# Side-chain swaps in a minibinder against a Polynucleobacter thioredoxin domain-containing protein

The starting design is a helical minibinder of 65 residues that rests its third and fourth helices on the target, a thioredoxin domain-containing protein from Polynucleobacter.

Target sequence: MKKLLLLISLMCIFIQSGLAQNNSIKNYQKGDWKAVTKPYVGQAVVIHFWGVTCAPCAKEMPQWGKFLAQNKNAKVIFIQVDDVSPDSASKMMSSGGLAGANAYTLASPFDDALRYEIDAKWRGETPMTLLIDKNGKVIRKTGTMDFDKLKQWYLVST

Starting design: MTLDEKKEKYYEEFYKKVPGAPEDVKKEFESIVDNAKSPDELKMDLMELLFEHDDVFKAMKDVLN

Here is the predicted structure of the unmutated complex.
């Protein structure tokens, strides 16, 4: 009886974890790539790199919000990489309909070593998106996303 | 449908709908299709080409299903 009640309590904690990301953006430090991506091994995941001072990033943010609203099971991680406060990143995401999304702000220099651990060919352009399918195949999209193509990739990859 | 039958269908649809594709796009398409070893690999590898080329995407998205 007591062990069953403890298991139910742990399950409730995990259920609340899906809601705990509202206005709470985590730190991404150099070396975190494996920890960030490991939970998604064997499933399709999208990693979107963006910046508050990146005009095309700001313009497309509402379309990311629309995509997640229409695709509730899609796994998308947002990583903000320009040197601004986490509050600025949180506000921009919220204004795009992404409050509570799975999000990080960069807490290390945006240098070659950081970019190399993520994708060796990435020159630092934003927006940049990695589409990682269930088998670990990666598509790198630099520039703004074509959301019709993203939807098709999501359908094929799941 | 067998993998070979899917490959034949993809070849037929591509050349029917995108006969004017640039030579490098045609070669990339053929390489992806010829080298695929499963139906899933065929669909997933083709998505990369479709991200790069709007006309190929419009032509081919329906045969991926």
């Amino acid at each position: 009886m007591k062990k069953l009640l403890l298991l139910i309590s742990l399950m409730c904690i995990f259920i609340q974890s899906g809601l705990a990301q509202n206005n709470s953006i985590k730190n991404y430090q150099k070396g975190d790539w494996k920890a960030v991506t490991k939970p998604y091994v064997g499933q399709a995941v999208v990693i979107h790199f963006w910046g508050v001072t990146c005009a095309p990033c700001a313009k497309e943010m509402p379309q990311w919000g629309k995509f997640l609203a229409q695709n509730k099971n899609a796994k998308v991680i947002f990583i903000q990489v320009d040197d601004v406060s986490p509050d600025s990143a949180s506000k921009m995401m919220s204004s795009g309909g992404l409050a509570g999304a799975n999000a990080y702000t960069l807490a290390s220099p945006f240098d070659d070593a950081l970019r190399y651990e993520i994708d060796a060919k990435w020159r630092g352009e934003t927006p940049m998106t990695l589409l990682i399918d269930k088998n670990g195949k990666v598509i790198r999209k630099t520039g703004t996303m074509d959301f019709d193509k993203l939807k098709q990739w999501y359908l094929v990859s799941t | 449908m067998t993998l070979d039958e899917k490959k034949e269908k993809y070849y037929e649809e591509f050349y029917k709908k995108v006969p004017g594709a640039p030579e490098d796009v045609k070669k990339e398409f053929e390489s992806i299709v010829d080298n695929a070893k499963s139906p899933d690999e065929l669909k997933m590898d083709l998505m990369e080409l479709l991200f790069e080329h709007d006309d190929v995407f419009k032509a081919m998205k329906d045969v991926l299903n």

At the centre, binder Met47 and Phe51 cover a largely nonpolar patch formed by target Leu131 and Ile139, on strands, and Trp153 and Val156, on a helix. Binder Phe57 lies against that same helix. Around them, the binder's acidic side chains pair with target Lys134, Lys137 and Lys149.

Structures and binding changes alike are predicted and scored by computer, not measured. Each mutant is built from the best design so far and compared with it. Residues numbered above 65 belong to the target.

## M44K + L64Q

Binder Met44, in helix 3, lies against target Asp133 and Lys134, while Leu64, in helix 4, touches Gln152 and Val156. The mutant is expected to be a far weaker binder. Lys44 shifts to Val156, Gln64 only grazes Gln152, and binder Asp40 loses its salt bridge to Lys134. A positive charge near target lysines and the loss of nonpolar surface may both contribute.

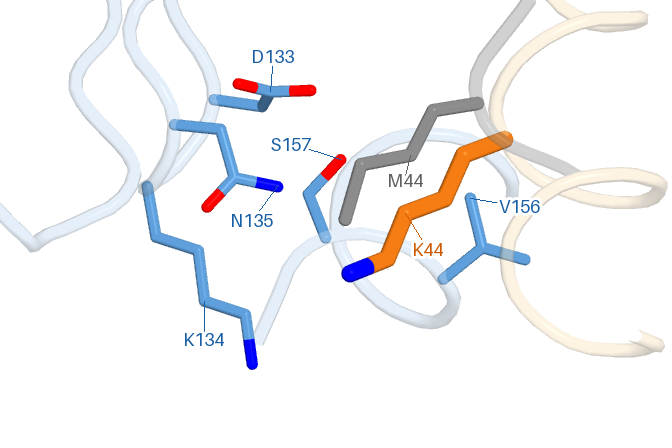
M44K near target Asp133, Lys134 and Val156, with the old side chain gray, the new one orange and target residues blue. The close-ups each come from a single predicted structure, whose polar contacts are dashed; the description keeps to bonds found in a majority of the models.

## F51I + D54W

Binder Phe51, in helix 3, contacts target Leu131, Ile139, Met145, Lys149 and Trp153, and Asp54, in helix 4, pairs with Lys149. These swaps are predicted to be severely damaging. The binder can no longer be placed reliably. Isoleucine may fit the patch poorly, and tryptophan cannot replace the salt bridge.

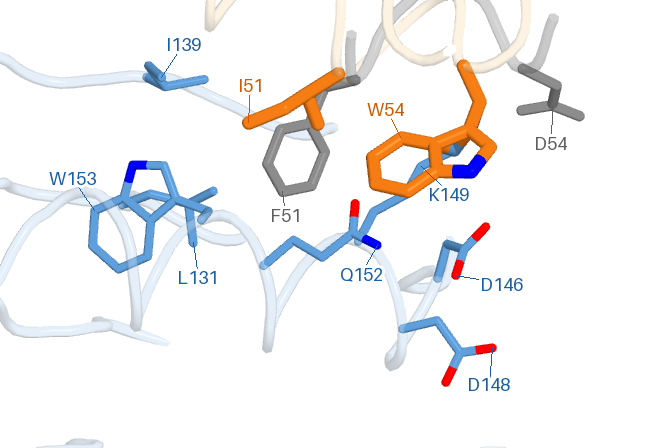
F51I + D54W with target Leu131, Ile139, Lys149 and Trp153.

## M47K + H53I

Binder Met47, in helix 3, sits on target Gln152, Trp153 and Val156, whereas the loop residue His53 just brushes Lys149. The modelled interaction gets much weaker, and no dependable arrangement emerges. Burying a charge at position 47 is a plausible cause, although the two swaps are not separated.

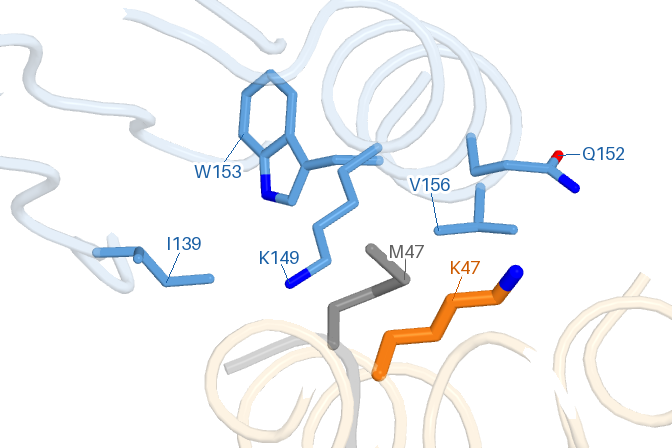
M47K with target Gln152, Trp153 and Val156.

## L50A + F51W

Binder Leu50 and Phe51 both hydrogen-bond to target Lys149 through their backbones, and the phenyl ring covers the nonpolar patch. The pair is predicted to be neutral and is not kept. Trp51 retains the old contacts and adds Lys141 and Leu150, while Ala50 scarcely reaches Lys149. The patch seems to have room for a larger ring, with no net gain in this combination.

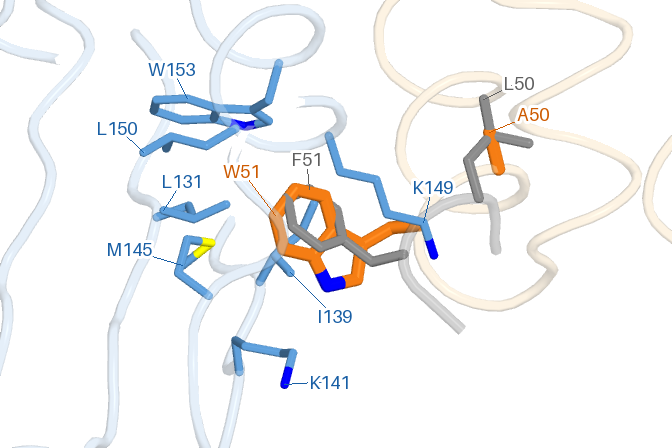
L50A + F51W with target Ile139, Lys141, Lys149, Leu150 and Trp153.

## D45R + F57V

Binder Asp45, in helix 3, forms a salt bridge with target Lys137, and Phe57, in helix 4, lies along Asp148, Lys149 and Gln152. This mutant is far inferior by the score, and its position on the target is uncertain. Arginine probably repels Lys137, while valine may be too short to cover the target helix.

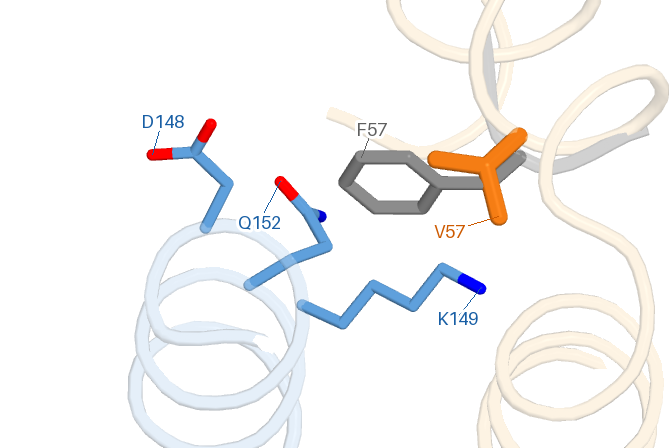
F57V laid onto the earlier design's pose, with target Asp148, Lys149 and Gln152.

## E30D + L50M

Binder Glu30, in helix 2, has no lasting contact with the target, and Leu50, in helix 3, offers its backbone to Lys149. The swaps are predicted to be beneficial, and both are carried forward. Asp30 stays off the interface and Met50 keeps the backbone bond, while binder Met44 gains contacts with Lys137 and Val156. Helix 3 may settle differently, but the swapped residues' own contacts do not explain the gain.

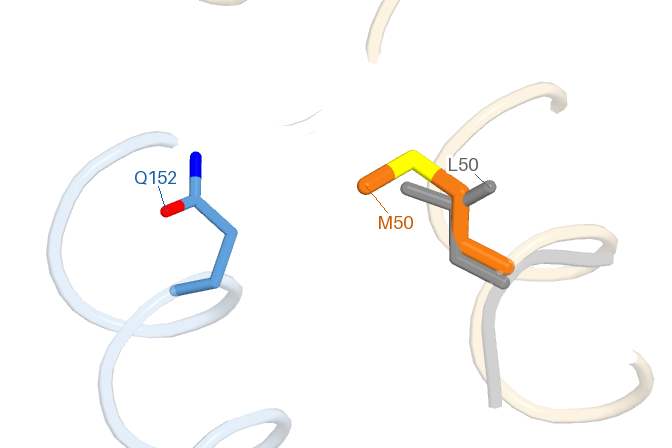
L50M beside target Gln152.

## K17R + F51M

Binder Lys17, in helix 1, makes no stable target contact, whereas Phe51 spans the patch from Leu131 to Trp153. The modelled interaction gets stronger, making this the best design so far. Arg17 also stays clear of the target, and Met51 holds only Lys149. Elsewhere, binder Lys43 gains a hydrogen bond to the backbone of Val156, and Met44 reaches Ser157. A flexible methionine might let helix 3 seat better, though K17R could share the credit.

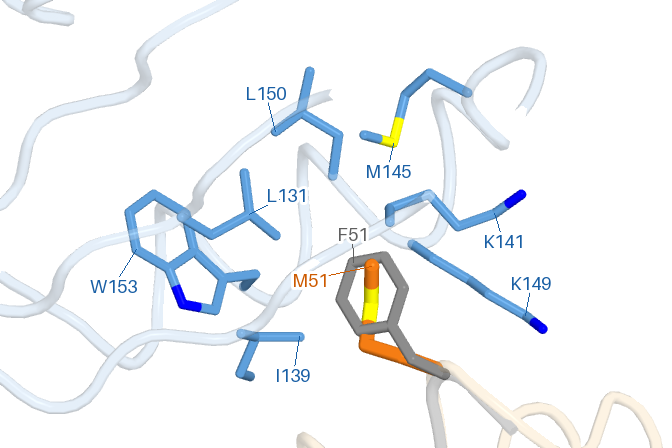
F51M with target Leu131, Ile139, Lys149 and Trp153.

## M50A + H53D

Binder Met50 bonds through its backbone to target Lys149, which His53 only skims. A weaker binder is expected. Ala50 and Asp53 behave much like their predecessors, but binder Lys43 loses its hydrogen bond to Val156 and Leu64 its packing there. The cost may therefore come from an indirect shift of the binder.

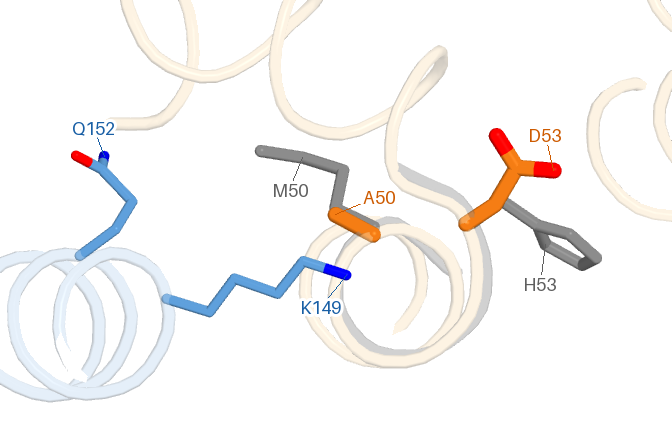
M50A + H53D with target Lys149 and Gln152.

## M51R + L64H

Binder Met51 touches target Lys149 beside the nonpolar patch, and Leu64 rests on Val156. The combination is predicted to be highly deleterious, leaving no trustworthy placement. Both swaps bring polar groups to hydrophobic surfaces, and arginine would also sit near the positive charge of Lys149, which may add to the penalty.

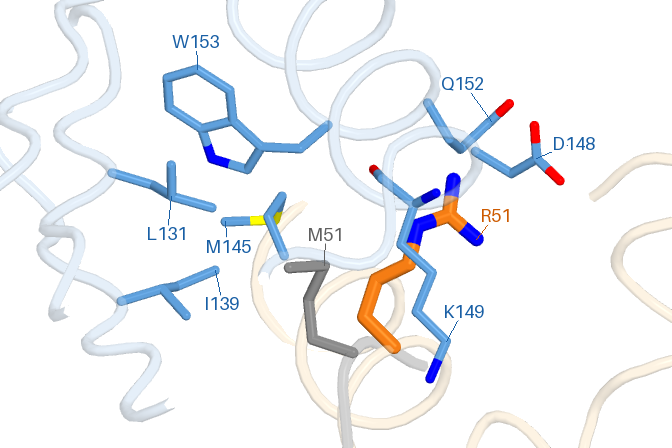
M51R laid onto the earlier design's pose, with target Leu131, Ile139, Lys149 and Trp153.

## E48Q + L64M

Binder Glu48, in helix 3, pairs with target Lys137 and leans on Ile139, while Leu64 contacts Val156. By the score, the mutant is inferior. Gln48 keeps Ile139 but trades the salt bridge for a hydrogen bond, and Met64 still meets Val156. Binder Lys43 and Met44 let go of Val156 and Ser157, respectively. The missing negative charge is a likely contributor.

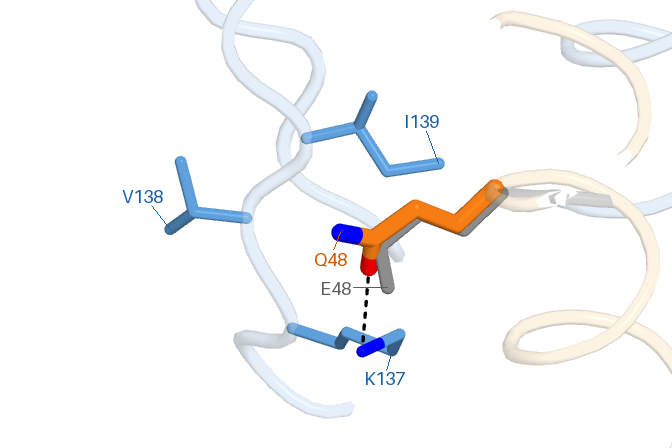
E48Q with target Lys137, Val138 and Ile139.

## M47A + F57T

Between them, binder Met47 and Phe57 cover the target helix from Asp148 to Val156. Predicted binding becomes far weaker, and the complex has no well-defined arrangement. The two small replacements probably leave too little hydrophobic surface against that helix.

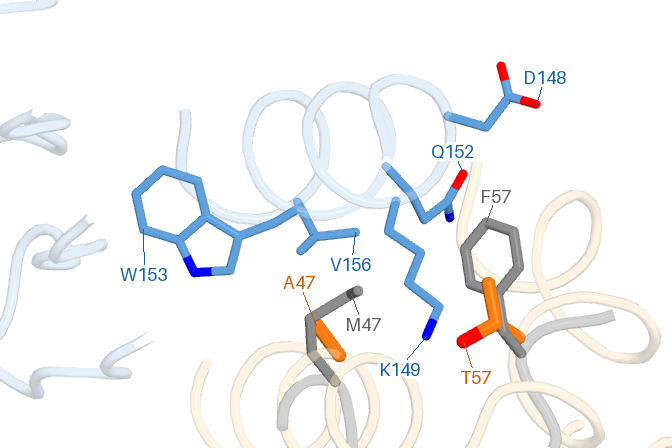
M47A + F57T with target Asp148, Lys149, Gln152, Trp153 and Val156.

## M50L + F57Y

Binder Met50, whose backbone bonds to target Lys149, reverts to leucine, and Phe57, against Asp148, Lys149 and Gln152, acquires a hydroxyl. The result is predicted to be very damaging. Tyr57 keeps the packing and hydrogen-bonds to Asp148, which also gains a salt bridge with binder Lys61. However, Leu50 hardly meets Lys149, and binder Lys43 loses its bond to Val156. The new polar contacts may draw the binder out of a better position.

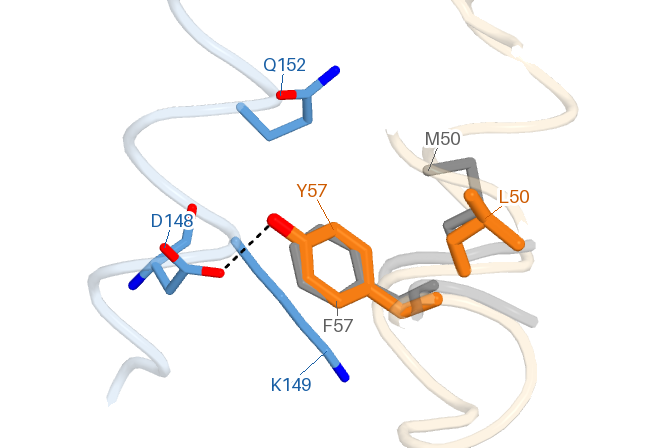
M50L + F57Y with target Asp148, Lys149 and Gln152.

## D40Y + L64I

Binder Asp40, in helix 3, forms a salt bridge with Lys134 in a target loop, and Leu64 touches Val156. These swaps are predicted to be advantageous and join the best design so far. Tyr40 hydrogen-bonds to Asp133 and lies across Asp133, Lys134 and Asn135. Ile64 only grazes Gln152 and Val156, and binder Lys61 loses its hold on Gln152. Broad coverage of the loop plausibly outweighs an exposed salt bridge, though neither swap is tested alone.

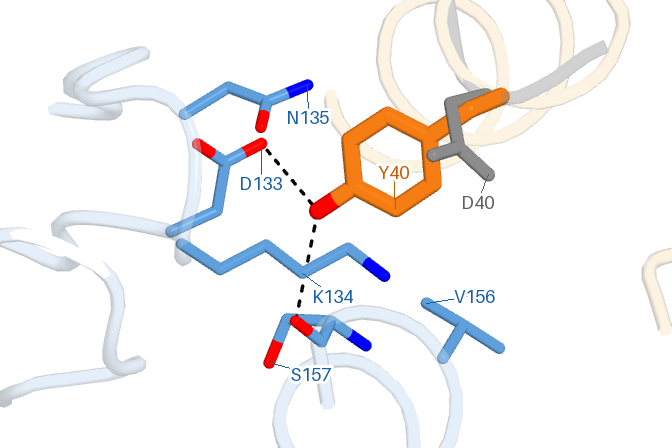
D40Y with target Asp133, Lys134 and Asn135.

## M50F + D54S

Binder Met50 and Asp54 both engage target Lys149, with Asp54 also close to the like-charged Asp146. The modelled interaction weakens. Phe50 keeps the backbone bond and Ser54 hydrogen-bonds to Lys149, but binder Tyr40 leaves Asn135 and Lys43 loses its bond to Val156. The salt bridge may be worth more than any relief from repulsion by Asp146.

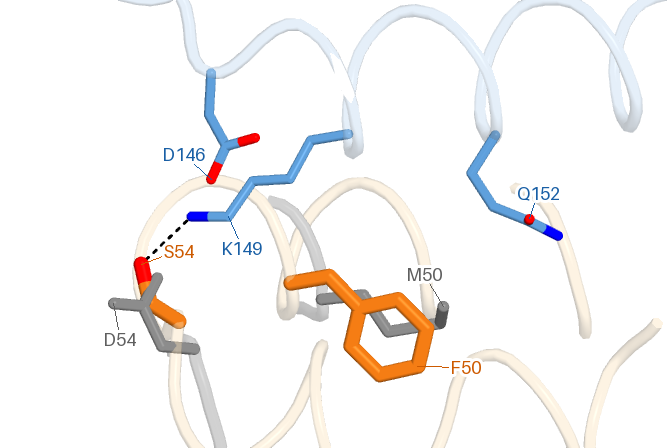
M50F + D54S with target Asp146, Lys149 and Gln152.

## D54L + K61R

In helix 4, binder Asp54 pairs with target Lys149, and Lys61 now makes only glancing contact with Gln152. The mutant is expected to be a much weaker binder, with no reliable docking position. Since arginine preserves the charge at a marginal site, removal of the acid next to Lys149 is the likelier cause.

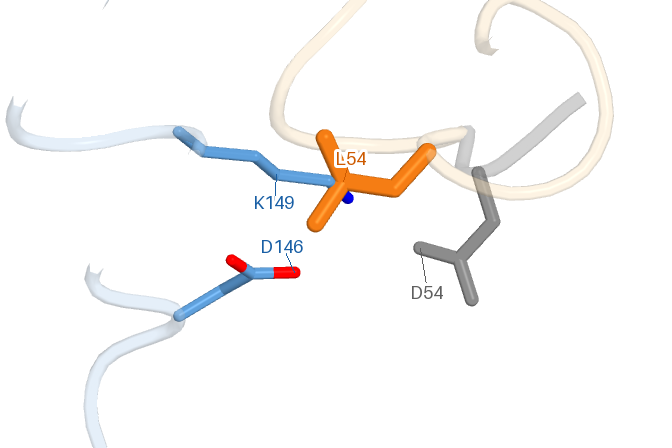
D54L laid onto the earlier design's pose, with target Asp146 and Lys149.

## M51E + F57K

In the best design so far, binder Met51 reaches target Leu131 and Ile139 as well as Lys149, and Phe57 lines Asp148, Lys149 and Gln152. The swaps are predicted to be strongly deleterious, and the binder's placement becomes uncertain. Glutamate would probably bury a charge in the nonpolar patch, while lysine would face the positive Lys149.

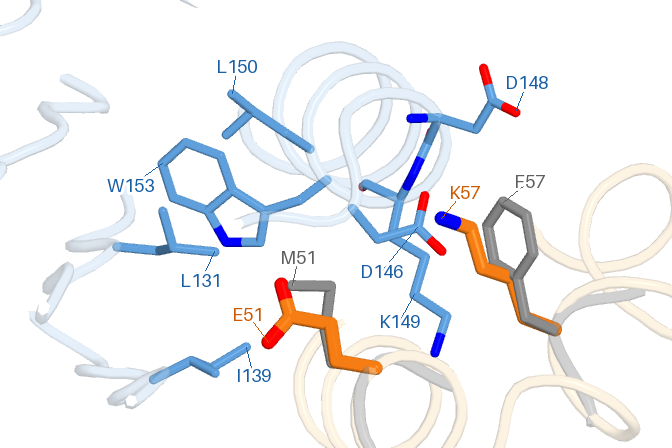
M51E + F57K with target Leu131, Ile139, Asp148 and Lys149.

## M47I + E48W

Binder Met47 contacts target Gln152, Trp153 and Val156, and Glu48 touches Ile139 while pairing with Lys137. This pair is greatly inferior by the score. Ile47 meets the same residues as methionine, but Trp48 keeps only Ile139. Binder Tyr40 slips off Asn135, and the bond from Lys43 to Val156 disappears. The lost salt bridge probably matters, and branched isoleucine may also fit less well.

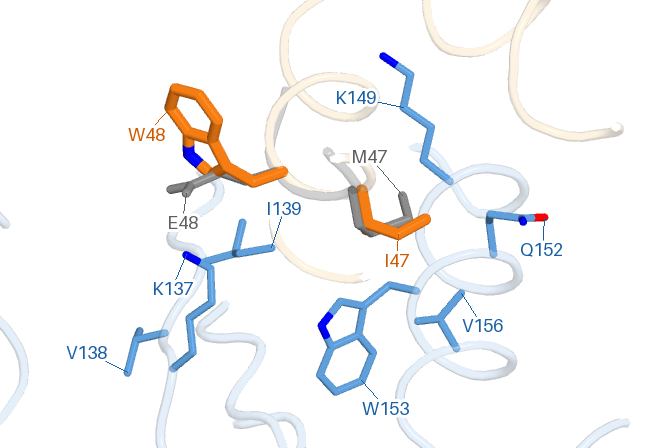
M47I + E48W with target Lys137, Ile139, Trp153 and Val156.

## D45S + F57M

Binder Asp45 pairs with target Lys137, and Phe57 lies on Asp148, Lys149 and Gln152. Here the modelled interaction gets far weaker. Ser45 has no lasting partner, and Met57 misses Asp148. Binder Lys61 and Asn65 pick up Gln152, but Met51 loses Leu131 and Lys43 its bond to Val156. The gains near the C-terminus apparently cannot make up for the lost charge and ring.

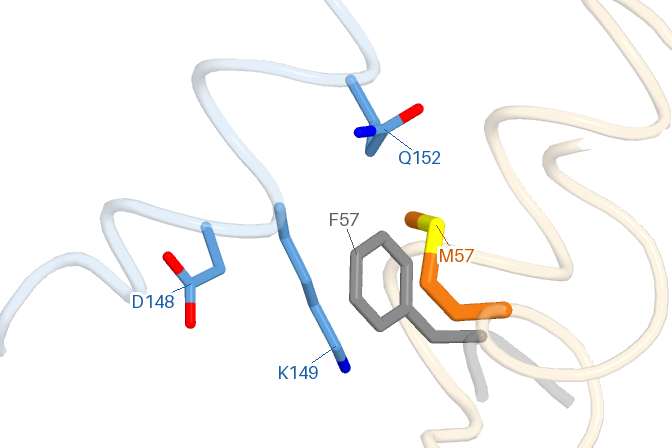
F57M with target Asp148, Lys149 and Gln152.

## I64Q + N65L

Binder Ile64 lightly touches target Gln152 and Val156, and the terminal Asn65 brushes Val156. The mutant is expected to be a weaker binder. Neither new residue holds the target. Binder Lys61 regains a backbone hydrogen bond to Gln152, but Tyr40 leaves Asn135 and Lys43 leaves Val156. A nonpolar residue at position 64 may help support the interface despite little direct contact.

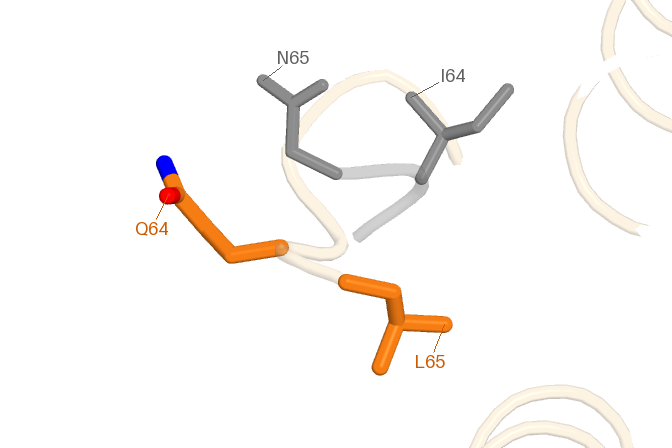
I64Q + N65L with the old binder laid onto the new pose and no target residue close enough to be drawn.

## What the target wants from a binder

The best design overall carries K17R + E30D + D40Y + L50M + F51M + L64I. It is expected to be a far stronger binder than the starting design, and its interface is predicted with confidence.

Final design: MTLDEKKEKYYEEFYKRVPGAPEDVKKEFDSIVDNAKSPYELKMDLMELMMEHDDVFKAMKDVIN

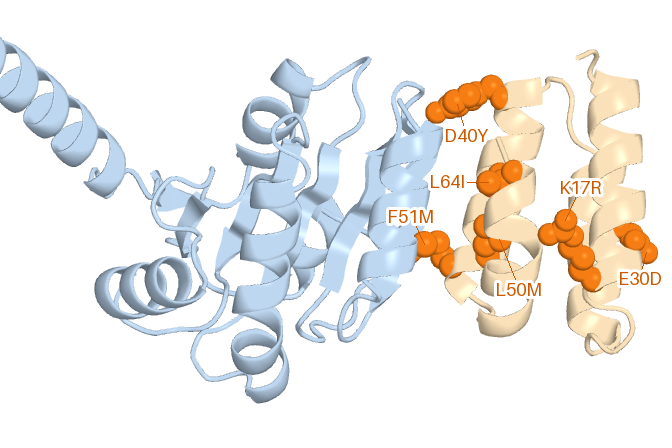
The whole final complex, with the target pale blue, the binder pale orange and side chains that differ from the start as orange spheres.

The predictions favor a hydrophobic centre, with methionine at binder position 47 against target Trp153 and Val156, methionine at 51 by Leu131 and Ile139, and phenylalanine at 57 along Asp148, Lys149 and Gln152. Position 51 also accommodates aromatic rings, whereas every mutant that replaces Phe57 fares far worse, even with tyrosine.

Around this centre, they favor acids at binder positions 45 and 48 for target Lys137, and at 54 for Lys149. At the edges, the preferred design has Tyr40 across the loop from Asp133 to Asn135, Met44 against Lys137, Val156 and Ser157, Met50 with its backbone bonded to Lys149, and a nonpolar residue at 64. The hydrogen bond from binder Lys43 to the backbone of target Val156 vanishes in many inferior mutants and may mark a well-seated helix 3.

The predictions argue against charges at positions 44, 47, 51 and 57, against shrinking the central side chains, and against removing the acids that face Lys137 and Lys149. Added contacts alone do not ensure a better prediction. Because all swaps come in pairs, each preference at a single position remains an inference.